Scientist: The target is the bacterial mitomycin resistance protein.

Its sequence is: MLRVSDKRPCRLEDLPNIGKAIAGDLRSVGILNPEQLAEHEPLETFQALEPVMGHRHDPCVLYALMAVAHYLKCGEALPWWKFTTRGKELLQSTRN

The starting minibinder is: QSLKMRLAKRLMRKLIAAAEKEGFDIKEFLIFLHAYMILLLGSYDPDAPEEGPESLSPENIWKFGIFIEDYIKNNAPEDFEAVMNA

In silico complex, binder last:
């Protein structure tokens, strides 16, 4: 029996901070499930999403991906806005 | 407009009115709220600034996030569920 809130969330939409639209964007770049999402750093995934998201490619998407990565590592579901300071630093390090 | 968008705008109006009563800077609150709704709705916001909520002080980010979650939990849980289920 698979449990979304434990070690085996089945779908991207079962992850905290990930809704139907963001999950669709992730699928369009070849990330189909939480295991595949975990294979990439949040910044790498954020950058890969830019062509498919266009104007929706807001920094809050990076913050959500960071919150998901945290969840996948330790099981703690935190809101995306807990990651704004670290996410801003990450973006600045790429000189965007 | 979709049903989801109409329900989301209703929730946003309630949150904005509550933020006004709290004396928040409404321009800053809207920057945060738009980003919050982008993630919930998965729709674009053509008026969203290039600088997202990271342009706000960490104290305001926390204050606005906690405020929104507490307001929804205590005053508008059905409105939130309606948005998410539409």
């Amino acid at each position: 029996m698979l449990r979304v809130s434990d070690k085996r969330p089945c779908r991207l939409e079962d992850l905290p901070n990930i809704g139907k639209a963001i999950a669709g964007d992730l699928r369009s770049v070849g990330i189909l499930n939480p295991e595949q999402l975990a294979e990439h750093e949040p910044l790498e995934t954020f950058q890969a999403l830019e062509p498919v998201m266009g104007h929706r490619h807001d920094p809050c998407v990076l913050y959500a991906l960071m919150a998901v990565a945290h969840y996948l590592k330790c099981g703690e579901a935190l809101p995306w806005w807990k990651f704004t300071t670290r996410g801003k630093e990450l973006l600045q390090s790429t000189r965007n | 407009q979709s049903l989801k968008m109409r329900l989301a705008k209703r929730l946003m109006r309630k949150l904005i009115a509550a933020a006004e009563k709290e004396g928040f800077d409404i321009k800053e609150f809207l920057i945060f709220l738009h980003a919050y709704m982008i993630l919930l709705l998965g729709s674009y916001d053509p008026d969203a600034p290039e600088e997202g909520p990271e342009s706000l002080s960490p104290e305001n980010i926390w204050k606005f996030g906690i405020f929104i979650e507490d307001y929804i939990k205590n005053n508008a849980p059905e409105d939130f569920e309606a948005v998410m289920n539409a």

Colleague: Every structure and binding effect here is a computer prediction, not a measurement.

Scientist: What happens with F32H in the binder's second helix, together with E54R in a loop?

Colleague: The pair is predicted to impair binding. It makes an aromatic side chain more polar and reverses a charge, but neither the starting design nor this variant docks reliably, so contacts offer no explanation. The starting design remains the parent, the best design so far, on which each variant is built.

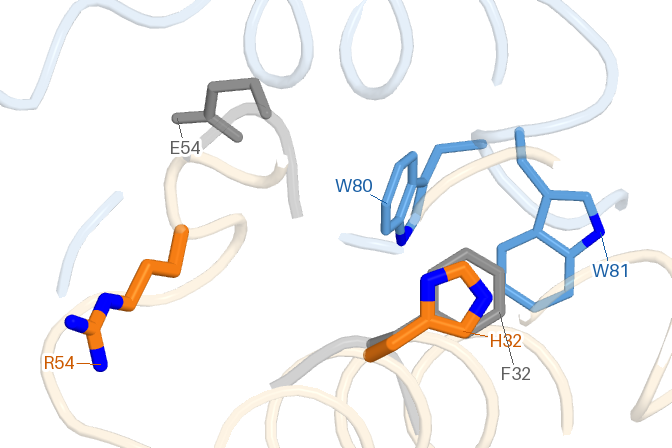
F32H and E54R near target Trp80 and Trp81, with the parent overlaid on the variant's pose, old side chains in gray, new ones in orange and target residues in blue. The close-ups each come from a single predicted structure, whose polar contacts are dashed; the description keeps to bonds found in a majority of the models.

Scientist: And A35I in helix 2 with E69V in helix 3?

Colleague: That variant is inferior by the score. Both replacements bring in branched, hydrophobic side chains, and the binder's placement stays uncertain.

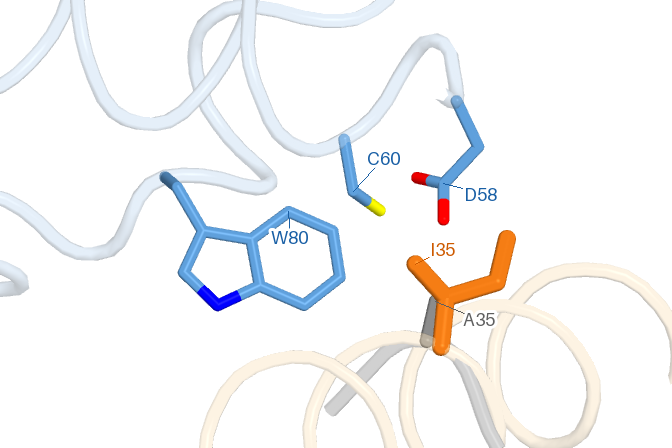
A35I with target Asp58, Cys60 and Trp80.

Scientist: How about the loop replacement E50D, plus E69H?

Colleague: Together they are predicted to be deleterious. One acidic side chain shortens and another gives way to an imidazole ring, with no dependable complex to show why that hurts.

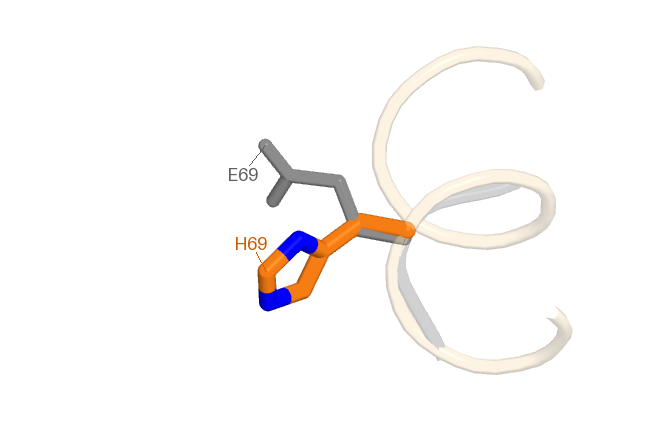
E69H, with the parent overlaid on the variant's pose and no target residue near enough to draw.

Scientist: What does G42M do alone?

Colleague: It is predicted to destabilize the complex. Losing glycine may restrict this binder loop, though without a trustworthy pose that is conjecture.

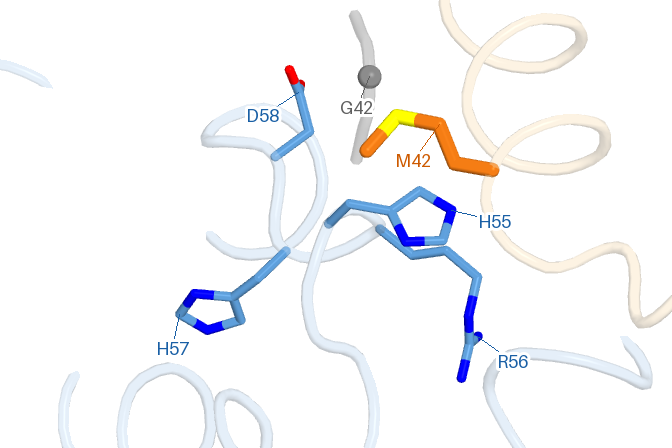
G42M near target His55, Arg56, His57 and Asp58, with the parent overlaid on the variant's pose.

Scientist: Suppose helix 2 takes both F32M and A35S.

Colleague: This is predicted to impair binding. A flexible chain replaces a ring, and a small side chain gains a hydroxyl. The docking is unresolved, and their effects cannot be separated.

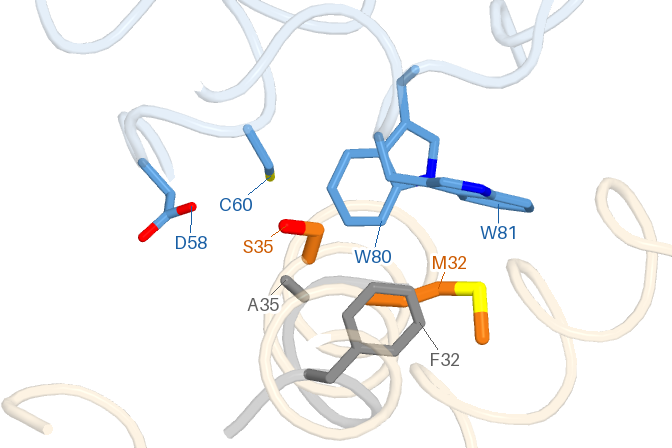
F32M and A35S with target Asp58, Cys60, Trp80 and Trp81.

Scientist: And A35G with L39P, in the same helix?

Colleague: The combination is inferior by the score. Glycine and proline both tend to weaken helices, which is a plausible cause, but there are no reliable contacts to examine.

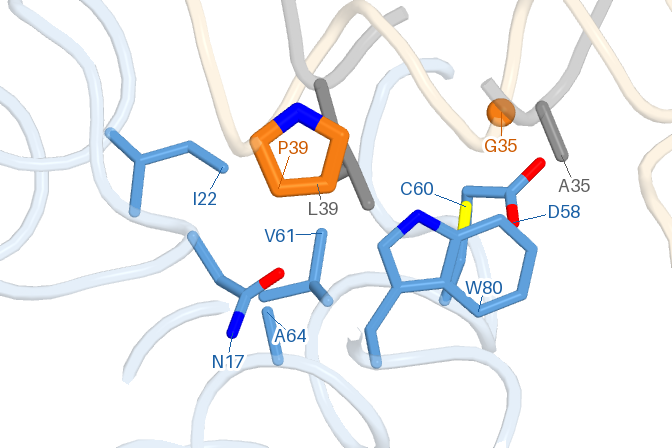
A35G and L39P with target residues including Ile22, Cys60, Val61 and Trp80.

Scientist: What about E50Y?

Colleague: It is predicted to be deleterious, so the parent is unchanged. Trading the loop's carboxylate for an aromatic ring leaves the binding mode undefined, and the reason for the decline is unclear.

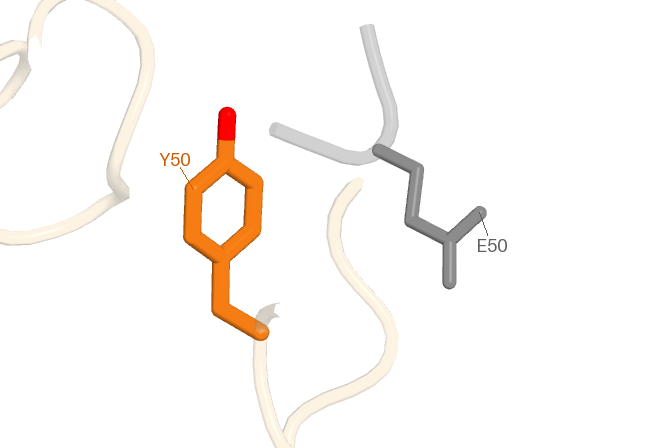
E50Y, with the parent overlaid on the variant's pose and no target residue within drawing range.

Scientist: How do I61Q and W62N fare in helix 3?

Colleague: They are predicted to improve binding greatly, and this variant becomes the parent. The binder now settles into a credible pose. Its Gln61 rests against target Thr84 and hydrogen-bonds to it, while its Asn62 hydrogen-bonds to target Trp81 and Lys82. Amides can donate and accept hydrogen bonds, so they probably suit this patch better than the hydrophobic originals. The credit belongs to the pair, since neither is tested alone.

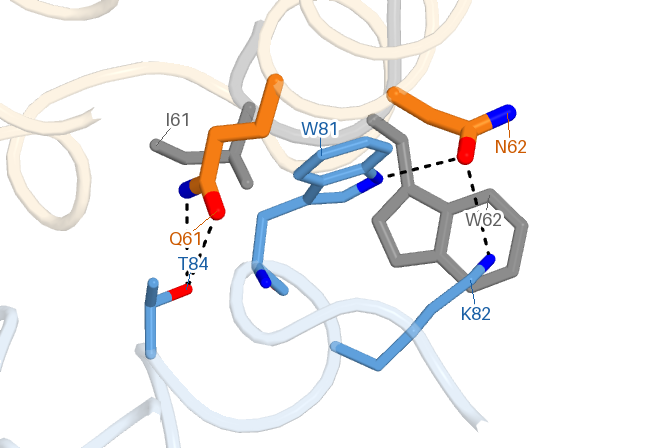
I61Q and W62N with target Trp81, Lys82 and Thr84.

Scientist: From that parent, what do E54M and Q61K give?

Colleague: They are predicted to destabilize the complex severely. In the parent, binder Glu54 hydrogen-bonds to target Tyr63 and lies against Tyr63, Thr84 and Lys88, while binder Gln61 engages Thr84. The variant no longer docks convincingly. Methionine cannot reproduce the carboxylate's hydrogen bonding, and a new lysine may be unwelcome near target Lys88. Either replacement, or both, could be responsible.

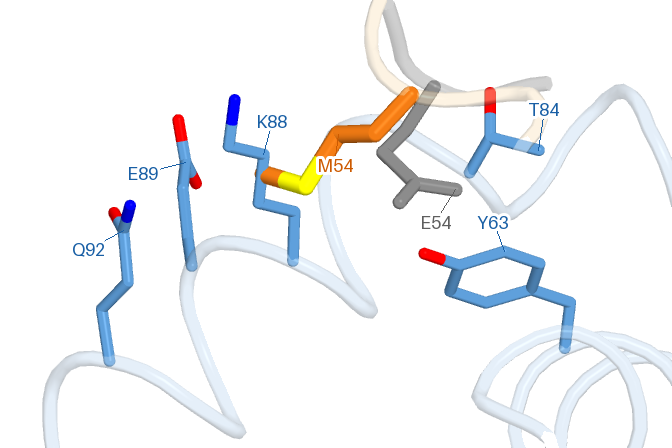
E54M overlaid on the parent's pose, with target residues including Tyr63, Thr84 and Lys88.

Scientist: What about G65R in helix 3?

Colleague: It is far inferior by the score. Binder Gly65 only grazes target Trp81, and with arginine there the pose becomes uncertain. The likely reading is that glycine leaves room for the indole ring, and a long side chain crowds it.

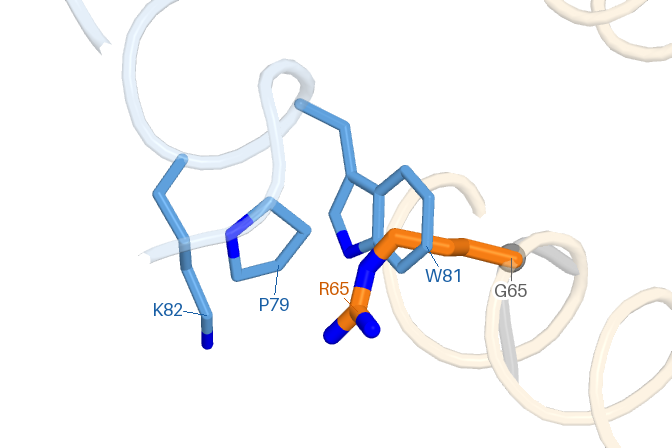
G65R overlaid on the parent's pose, beside target Pro79, Trp81 and Lys82.

Scientist: And A35S combined with E69Q?

Colleague: That is predicted to be roughly neutral, and the parent stays. Binder Ala35 touches target Cys60 and Trp80. Serine keeps Cys60, loses Trp80 and adds a hydrogen bond to target Asp58, perhaps an even trade. Binder Gln69 leans on target Trp81 as Glu69 does, suggesting that this contact does not need a charge.

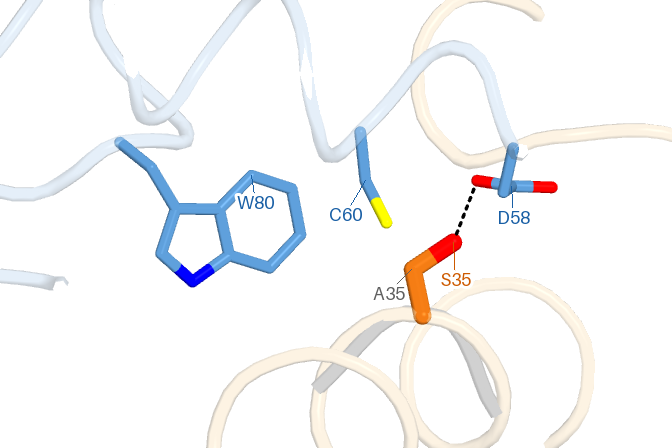
A35S beside target Asp58, Cys60 and Trp80.

Scientist: What does L40M do in helix 2?

Colleague: It is predicted to be beneficial and is carried forward. Binder Leu40 has no consistent partner on the target, whereas Met40 reaches Asn17 in a target loop. The longer, unbranched side chain presumably spans a gap that leucine cannot. The gain comes even though binder Ala35 loses contact with target Trp80.

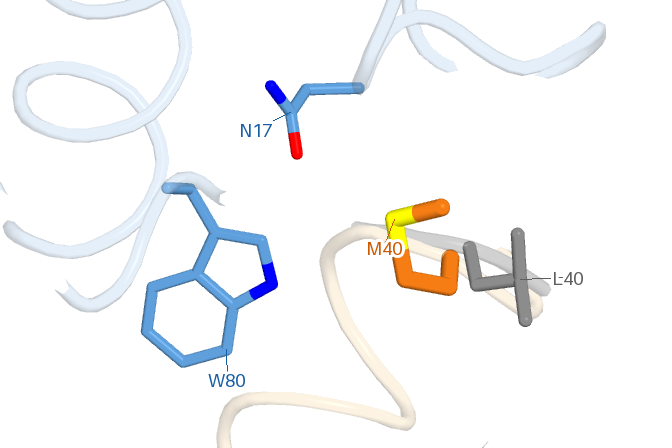
L40M with target Asn17 and Trp80.

Scientist: How about A35L and I38V along that helix?

Colleague: They are predicted to impair binding sharply. In the parent, binder Ala35 sits against target Cys60, and binder Ile38 against target Arg56, Asp58 and Cys60. The variant has no reliable placement. Leucine may overfill a tight space, or valine may fall short of its partners, but this pairing cannot tell us which.

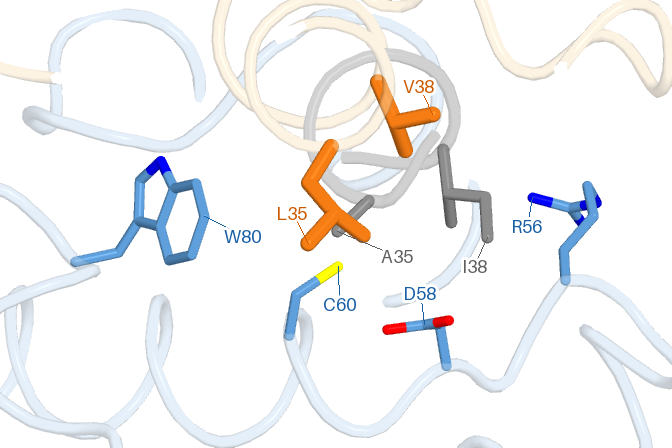
A35L and I38V with target Arg56, Asp58, Cys60 and Trp80.

Scientist: What if F32L accompanies E69Q?

Colleague: The variant is predicted to be strongly deleterious. In the parent, binder Phe32 meets target Trp80 and Trp81, and binder Glu69 meets Trp81. Neither new residue keeps a lasting contact. The pose shifts: binder Ala35 regains Trp80, but binder Glu54 loses its hydrogen bond to target Tyr63 and its contacts with Thr84 and Lys88. Because E69Q is tolerated alongside A35S, I suspect the loss of the aromatic ring, although F32L is not isolated.

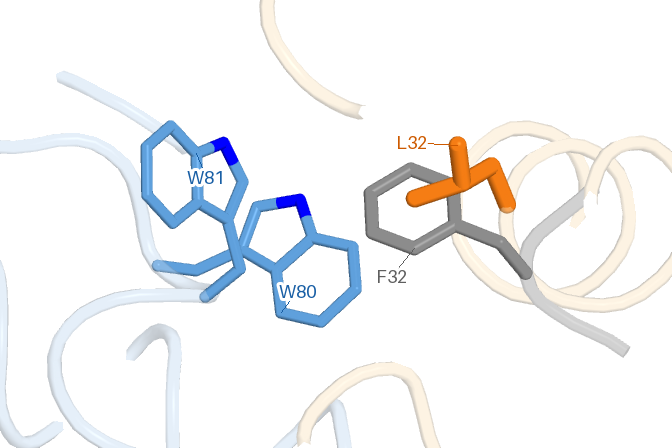
F32L beside target Trp80 and Trp81.

Scientist: And G65N?

Colleague: It is predicted to destabilize the complex markedly. Binder Asn65 presses on target Trp81, which glycine only brushes, and binder Ala35 and Tyr44 gain contacts with target Trp80 and Arg56, respectively. However, binder Gln61 lets go of target Thr84 entirely, and binder Asn62 loses its hydrogen bond to Trp81. Taken with G65R, this suggests that added bulk here keeps helix 3 from seating properly. New contacts need not make up for those they displace.

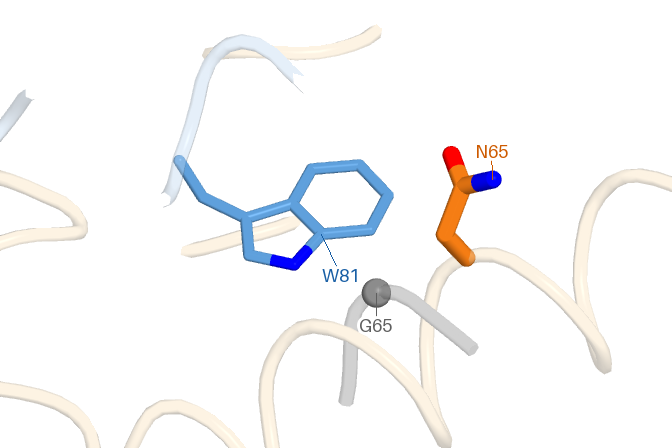
G65N beside target Trp81.

Scientist: What about M84E, in the binder's fourth helix?

Colleague: It is superior by the score and becomes the parent. Binder Met84 and Glu84 both lie against target Lys20, but glutamate offers an opposite charge. Electrostatic attraction is a reasonable inference, though no salt bridge is established. Elsewhere, binder Ile38 loses its contact with target Cys60.

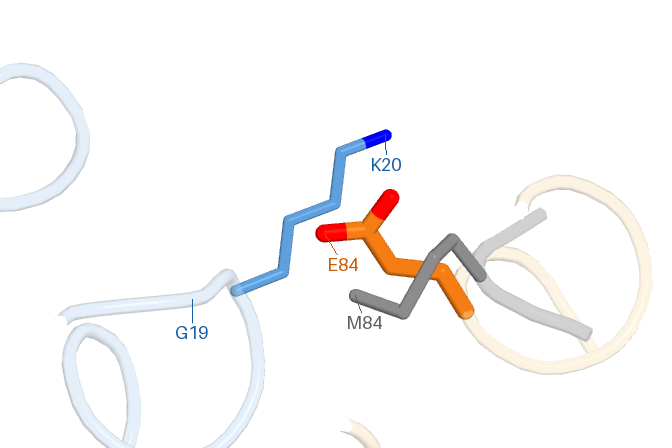
M84E with target Gly19 and Lys20.

Scientist: Which design is best overall?

Colleague: The one carrying L40M, I61Q, W62N and M84E. It is far superior to the starting design by the score, and its interface is modelled with confidence.

Its sequence is: QSLKMRLAKRLMRKLIAAAEKEGFDIKEFLIFLHAYMILMLGSYDPDAPEEGPESLSPENQNKFGIFIEDYIKNNAPEDFEAVENA

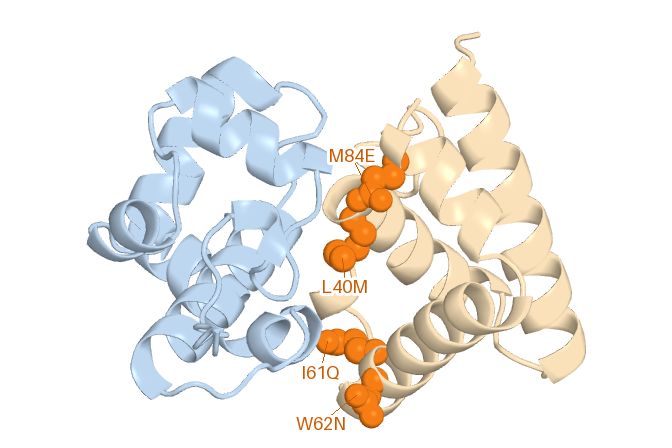
The whole final complex, with the target in pale blue, the binder in pale orange and the side chains that differ from the start as orange spheres.

Scientist: So what does this target want from a binder?

Colleague: The predictions favor a largely hydrophobic face on helix 2, with polar contacts around it. Binder Phe32 covers target Trp80 and Trp81, helped at Trp80 by Tyr36 and the loop residue Pro53. Binder Leu39 nestles among target Ile22, Cys60, Val61, Ala64 and Trp80. A small residue at binder position 35 fits against Cys60, while binder Ile38 meets target Arg56 and Asp58, and the flexible Met40 reaches target Asn17.

For the polar contacts, they favor amides at binder positions 61 and 62, bonding to target Thr84 and Trp81, and glutamate at 54, facing target Tyr63 and Lys88. Target Lys20 is best served by an acidic residue at binder position 84, alongside a hydrogen bond from binder Asn85. Some of these preferences rest only on modelled contacts or paired replacements.

The clearest thing to avoid is bulk at binder position 65, where the predictions favor glycine. With less certainty about each individual cause, they also argue against removing the ring at 32, enlarging 35 while shortening 38, putting helix breakers into helix 2, and giving up the hydrogen bonds made by Glu54 and Gln61.